Target, the FAD assembly factor SdhE from Sphingomonadales: MDAANDPVSPDHRLRRLRFRAWHRGTREADLMIGGFADRYAAGFTEAELCWFEALLDEQDVDVMGWAFGTIEAPEAFHGPMLDALRKLDYVAVAMR

Starting binder, a nanobody (VHH): AVQLQASGGGFVQPGGSLRLSCAASGFDVNGYVMGWFRQAPGKEREFVSAILLLRGTTYYADSVKGRFTISRDNSKNTVYLQMNSLRAEDTATYYCAALNVHLFLAFFSGEADYWGQGTQVTVSS

Predicted complex (target, then binder):
Amino acid sequence: MDAANDPVSPDHRLRRLRFRAWHRGTREADLMIGGFADRYAAGFTEAELCWFEALLDEQDVDVMGWAFGTIEAPEAFHGPMLDALRKLDYVAVAMR
Amino acid sequence: AVQLQASGGGFVQPGGSLRLSCAASGFDVNGYVMGWFRQAPGKEREFVSAILLLRGTTYYADSVKGRFTISRDNSKNTVYLQMNSLRAEDTATYYCAALNVHLFLAFFSGEADYWGQGTQVTVSS
């Protein structure tokens, strides 16, 4: 969060959130974090939006480790949203 | 040494069932995706099923959905593939594999850190 701290409309905030979620830089991170946003973000409360925006500021290797269970998540992220991230059922995989 | 030991293959009639087992030793199975690939003579090896060992999330190739079930037994470091409603096209050598879960997309493309010996499944009337 830099100089662009202006209030945004809920639609603009969701569009920015989805863009950030899908542009992580690796295919695995995009599918996990972008897939989570696509499945859940339209229904986020303000607290859940704040939670997810904080998640997007973290390193992808850490976020993925929290989801897979290879790294313990910080207490600040614990709760139902982390539980949903850990299900990994929103990860779409092309299987032939 | 790391080993994946696949077993449970055999001869079965169409419509029958088999259960494959893959026992892992020599590494901590936590943090891995494990699963099954198969290869028929003259064909490329193809993905069958995968399970994320810590979370238990499962994935299936479209050709086996509804017929095959992958599962795990955490206490035995073992992954199972229950194969029901078997068809002639399921005839293949089945291979167990494991990969660091952070590379899970590469697993579905056929990359793995460890491969087991194959076990033959033959479905014939």

The site on SdhE comprises a helical segment around R27, E28 and L31, a second around M64 and F68 with the loop that follows it, and the C-terminal stretch from R86 onward. The nanobody meets it mainly through CDR2 and CDR3. Numbering is sequential along each chain and follows no antibody scheme. All structures and effects on binding described here are computed, not measured.

## Step 1: V101->I

V101->I in CDR3 is computed to be unfavorable relative to the starting design. Binder V101 rests against target F68, whereas the isoleucine variant cannot be placed reliably on the target. Isoleucine is just as nonpolar and only one carbon larger, which suggests that there is little spare room beside the ring.

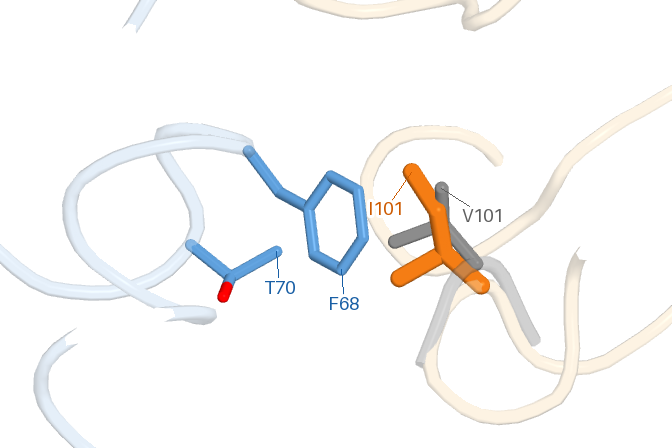
V101->I near target F68 and T70, with the old side chain in gray, the new one in orange and target residues in blue. Here and below, any dashes link polar atoms that lie close in one sampled model; a bond that most other predictions lack is treated as absent in the text.

## Step 2: F104->H + F108->L

Together, F104->H + F108->L are predicted to destabilize the complex strongly. Binder F104 lies against target E28, F68 and V91, and binder F108 against target V93 and M95. The variant yields no dependable structure. A more polar ring at 104 and a smaller side chain at 108 could each weaken nonpolar packing, but their effects cannot be separated.

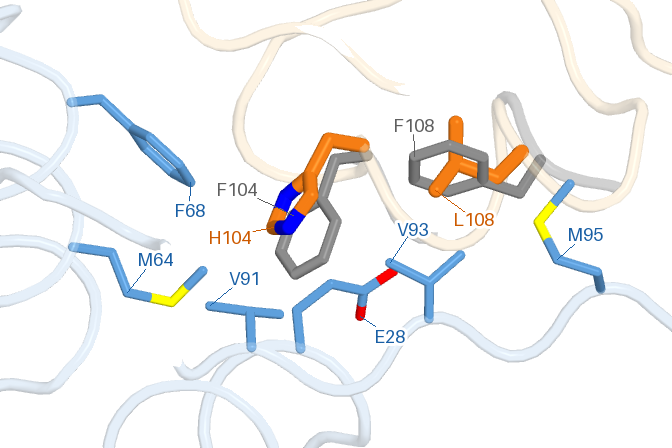
F104->H + F108->L among target E28, F68, V91, V93 and M95.

## Step 3: V101->N

V101->N is computed to be highly unfavorable. The valine that touches target F68 becomes a polar amide, and the binding mode becomes uncertain. Asparagine fares worse than isoleucine did, consistent with a position that needs nonpolar character as well as compact size.

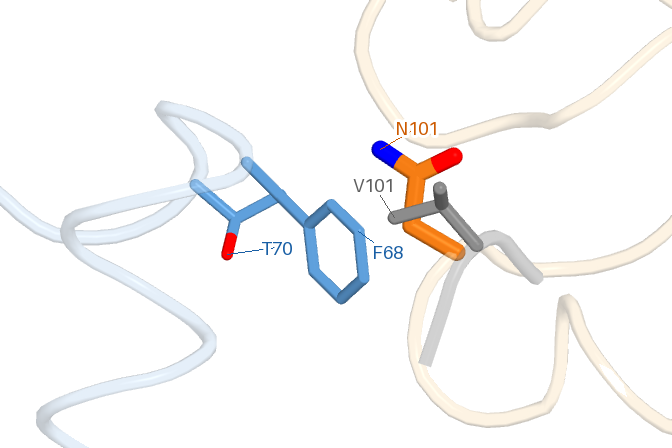
V101->N laid onto the earlier design's pose, beside target F68 and T70.

## Step 4: L54->W + H102->T + L105->E

A large destabilization is predicted for L54->W + H102->T + L105->E. In the starting design, binder L54 touches target G69, binder H102 sits on target M64 and F68 while hydrogen bonding to T70, and binder L105 meets target R27, E28, L31 and V93. No reliable arrangement emerges for the variant. Placing a carboxylate near target E28 is one plausible cost, although the other substitutions may contribute.

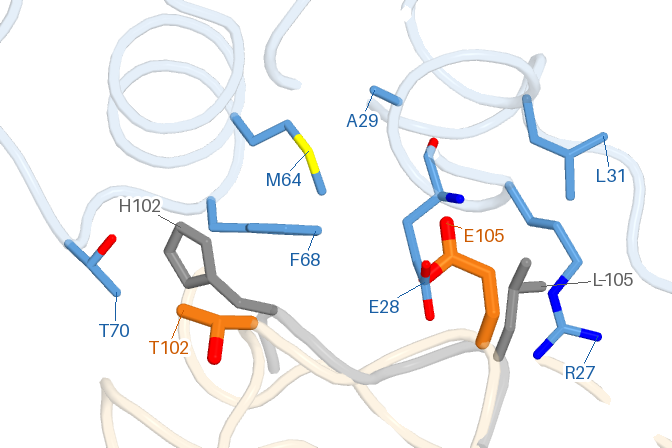
H102->T + L105->E overlaid on the earlier pose, with target R27, E28, L31, M64, F68 and T70.

## Step 5: L52->V

L52->V in CDR2 is computed to be roughly neutral. The leucine spans target F68 and L88, while the shorter valine reaches only L88. This particular contact with F68 therefore seems dispensable. With nothing gained, the starting design remains the current lead.

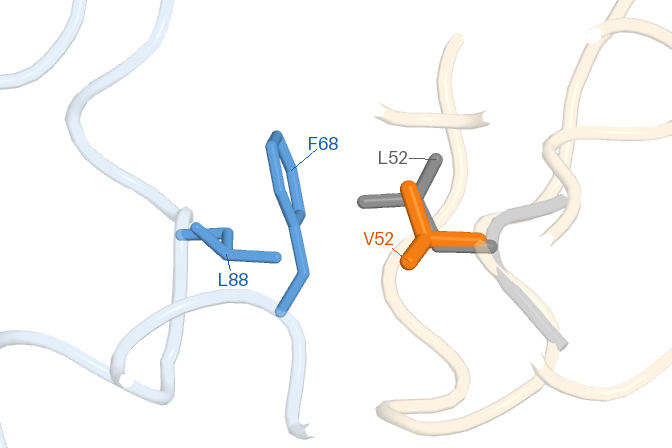
L52->V with target F68 and L88.

## Step 6: G31->T + F108->I

The pair G31->T + F108->I is predicted to destabilize the complex markedly. Binder G31 in CDR1 only grazes target T70, whereas binder F108 covers target V93 and M95. The new contacts cannot be assigned with confidence. Loss of the ring is shared with step 2 and may be responsible, though replacing glycine could also strain CDR1.

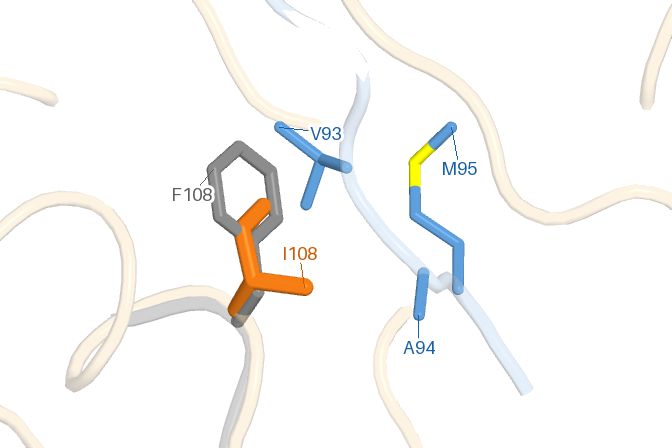
F108->I superimposed on the earlier pose, near target V93, A94 and M95.

## Step 7: R55->L + T57->V + H102->F

Predicted stability is about unchanged by R55->L + T57->V + H102->F. Binder L55 gives up the arginine's hydrogen bonds to the backbone of target W66 and A67, but also removes a positive charge close to target R86. Binder V57 still touches target L88 but loses the bond to the K87 backbone. Binder F102 trades the bond to target T70 for added packing on V61 and G65, and binder Y59 loses contact with target M95. Added packing and reduced repulsion may offset the lost bonds. The set is not carried forward.

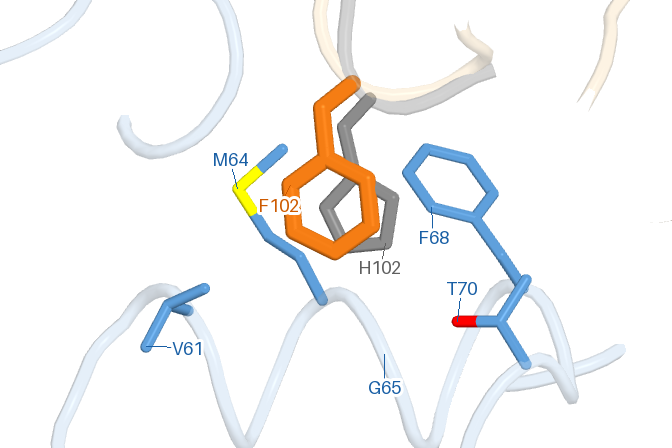
H102->F with target V61, M64, G65, F68 and T70.

## Step 8: F104->L + L105->F + S109->D

F104->L + L105->F + S109->D is predicted to stabilize the complex strongly and becomes the current lead. Binder L104 keeps only the contact with target F68. Binder F105 stays on target E28 and L31, exchanging R27 and V93 for M32 and V91. Binder D109 forms a salt bridge with target R27, where serine had no steady partner. Elsewhere, binder F47, Y59 and F108 leave target M95, the first gaining V93 and the others V91. The new charge pair and the relocated ring are both plausible sources of the gain, but neither is tested alone.

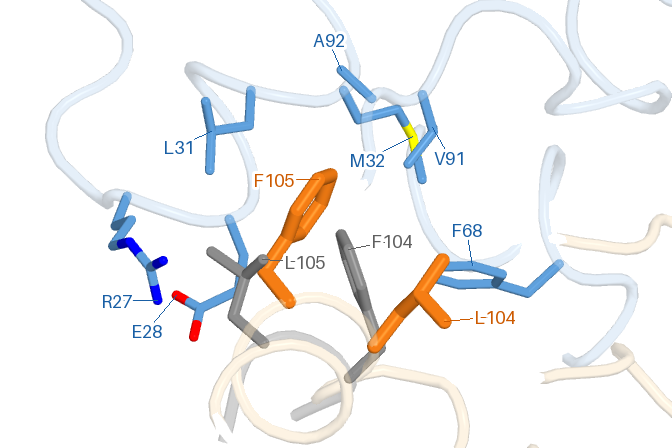
F104->L + L105->F among target R27, E28, L31, M32, F68 and V91.

## Step 9: L52->F + L103->H + F108->W

Against the new lead, L52->F + L103->H + F108->W is computed to be very unfavorable. Beforehand, binder L52 touches target L88, binder L103 brushes target E28, and binder F108 lies on target V91 and V93. The variant has no well-defined placement. The larger side chains at 52 and 108 may crowd the interface, and an effect of the histidine cannot be excluded.

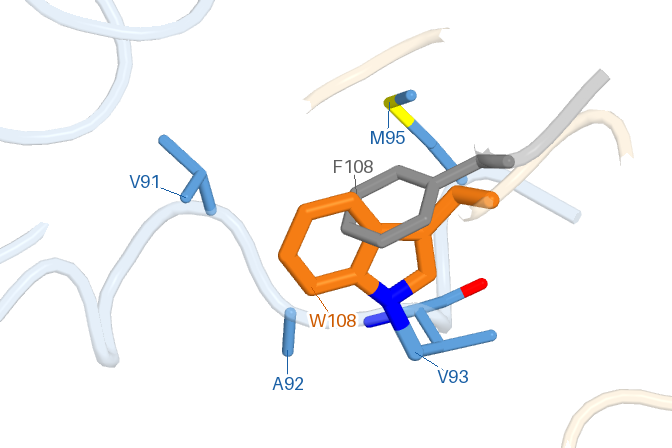
F108->W beside target V91, A92, V93 and M95.

## Step 10: H102->L

On its own, H102->L is predicted to destabilize the complex. Leucine preserves the packing on target M64 and F68 but cannot hydrogen bond to T70, and binder R55 also loses its bond to the backbone of target W66. The histidine's polar contact thus appears useful. Phenylalanine also lacked it in step 7, but reached more of the helix and came with other substitutions that may have compensated.

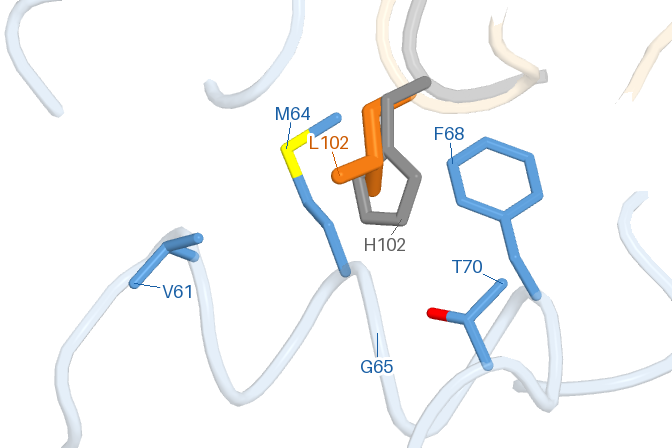
H102->L with target V61, M64, G65, F68 and T70.

## Step 11: F105->D

The single substitution F105->D is computed to be strongly unfavorable. It removes a ring that lies against target E28, L31, M32 and V91, and no trustworthy model of the complex results. Aspartate probably leaves this nonpolar patch poorly covered while bringing a like charge next to E28, as glutamate may have done in step 4.

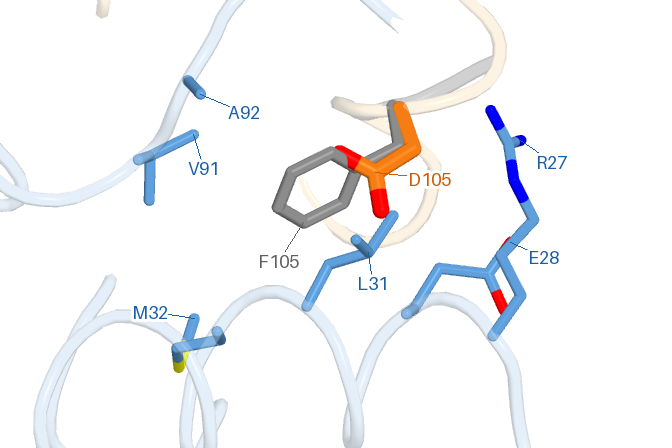
F105->D laid onto the earlier pose, with target E28, L31, M32 and V91.

## Step 12: R55->K + F105->D + F108->Y

Severe destabilization is predicted for R55->K + F105->D + F108->Y. In the current lead, binder R55 bonds to the backbone of target W66 and A67, and both phenylalanines touch target V91. The variant's contacts are unresolved. Because F105->D alone produces a large loss, little can be inferred about lysine at 55 or tyrosine at 108.

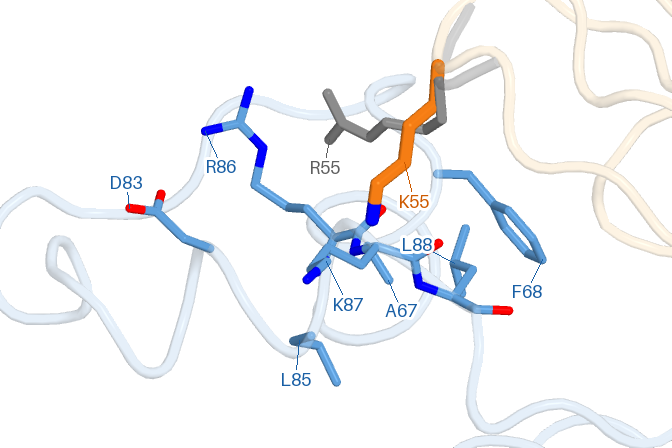
R55->K overlaid on the earlier pose, near target A67, F68, R86 and L88.

## Step 13: Y59->R

Y59->R in CDR2 is computed to be unfavorable. Arginine keeps the tyrosine's hydrogen bond to the backbone of target L88 and its contact with V93, and replaces packing on V91 with a bond to that residue's backbone. Binder R55 gains contact with target G69, but binder R55 and T57 lose their bonds to the target backbone at W66, A67 and K87. The added bond seems not to repay the lost ring packing and the disturbance along CDR2.

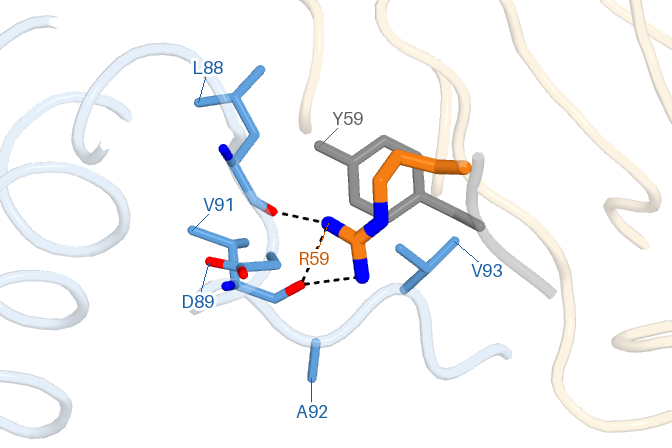
Y59->R with target L88, D89, V91 and V93.

## Step 14: R55->L + F105->M

R55->L + F105->M is predicted to stabilize the complex, and both substitutions are carried forward. Binder L55 rests on target F68, giving up the backbone bonds to W66 and A67 but ending the close approach of like charges at R86. Binder M105 retains packing on target E28, L31 and V91, though not M32, and the backbones of binder L104 and M105 now hydrogen bond to E28. Binder L52 loses contact with target L88, as does binder F108 with target V91. Relief of repulsion and a closer fit of CDR3 around the flexible methionine could both contribute.

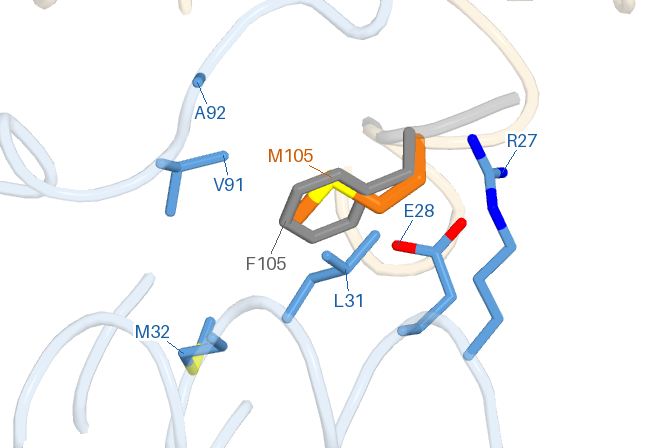
F105->M among target R27, E28, L31, M32 and V91.

## Step 15: G31->Y + L103->N + L104->V

The combination G31->Y + L103->N + L104->V is computed to be highly unfavorable. Binder G31 and L103 make only glancing contact with target T70 and E28, respectively, while binder L104 lies on target F68 and bonds to E28 through its backbone. The variant cannot be positioned with confidence. A shorter, beta-branched valine might disturb both interactions at 104, but the other substitutions could also alter the loops.

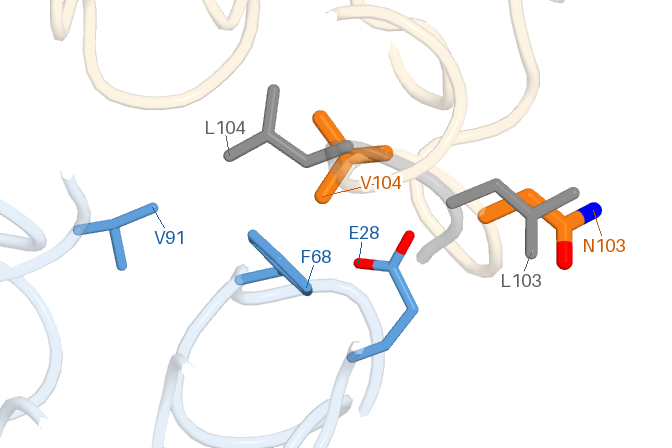
L103->N + L104->V superimposed on the earlier pose, with target E28, F68 and V91.

## Step 16: L53->W

L53->W in CDR2 is computed to be favorable and is retained. Neither leucine nor tryptophan makes steady contact with the target here. Elsewhere, binder Y59 gains packing on target M95, and binder F108 on target A94. The effect may be indirect, through the shape of CDR2, but the contacts do not establish a cause.

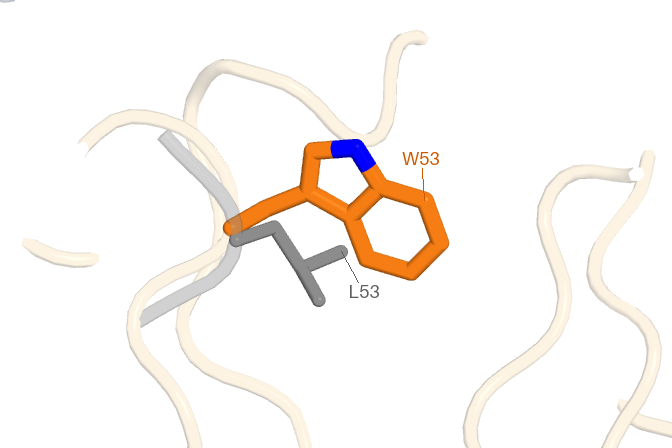
L53->W, with no target residue close enough to be drawn.

## The resulting design

The best design overall comes from step 16 and is predicted to form a much more stable complex than the start. It carries L53->W + R55->L + F104->L + L105->M + S109->D.

Final sequence: AVQLQASGGGFVQPGGSLRLSCAASGFDVNGYVMGWFRQAPGKEREFVSAILWLLGTTYYADSVKGRFTISRDNSKNTVYLQMNSLRAEDTATYYCAALNVHLLMAFFDGEADYWGQGTQVTVSS

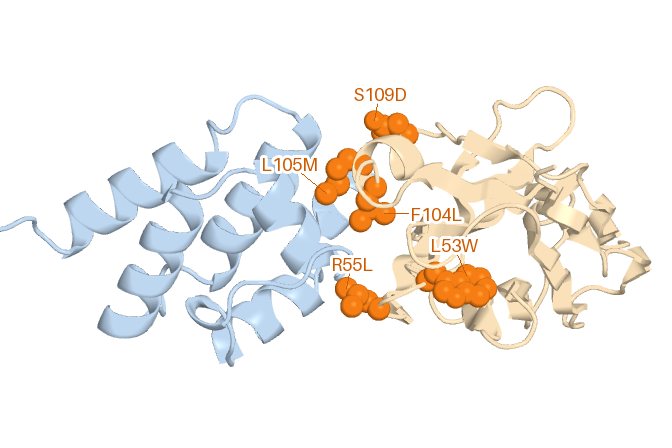
The whole final complex, with the target in pale blue, the binder in pale orange and side chains that differ from the start as orange spheres.

The predictions favor a binder that surrounds target F68 with mostly nonpolar side chains, here L52, L55, V101, H102 and L104. Compact valine is preferred at 101 over isoleucine or asparagine. Histidine suits 102, apparently because it combines packing with a hydrogen bond to target T70. Position 52 tolerates valine in the starting design, and tryptophan is favored at 53 despite lacking a steady contact.

At the helix bearing target R27 and E28, the favored arrangement has the CDR3 backbone at 104 to 106 bonding to E28, a sizable hydrophobic residue such as methionine at 105, and aspartate at 109 paired with R27. Along the target's C-terminal stretch, binder Y59 bonds to the L88 backbone and joins binder F47 and F108 in covering target M95. Support for binder L55, L104, M105 and D109 comes only from combined substitutions.

The predictions argue most clearly against an acidic residue at 105 and asparagine at 101, and also against isoleucine at 101, leucine at 102 and arginine at 59. Keeping binder G31, L103 and F108 is the cautious choice, since every variant that changes them is computed to be strongly unfavorable, although none of these positions is varied alone.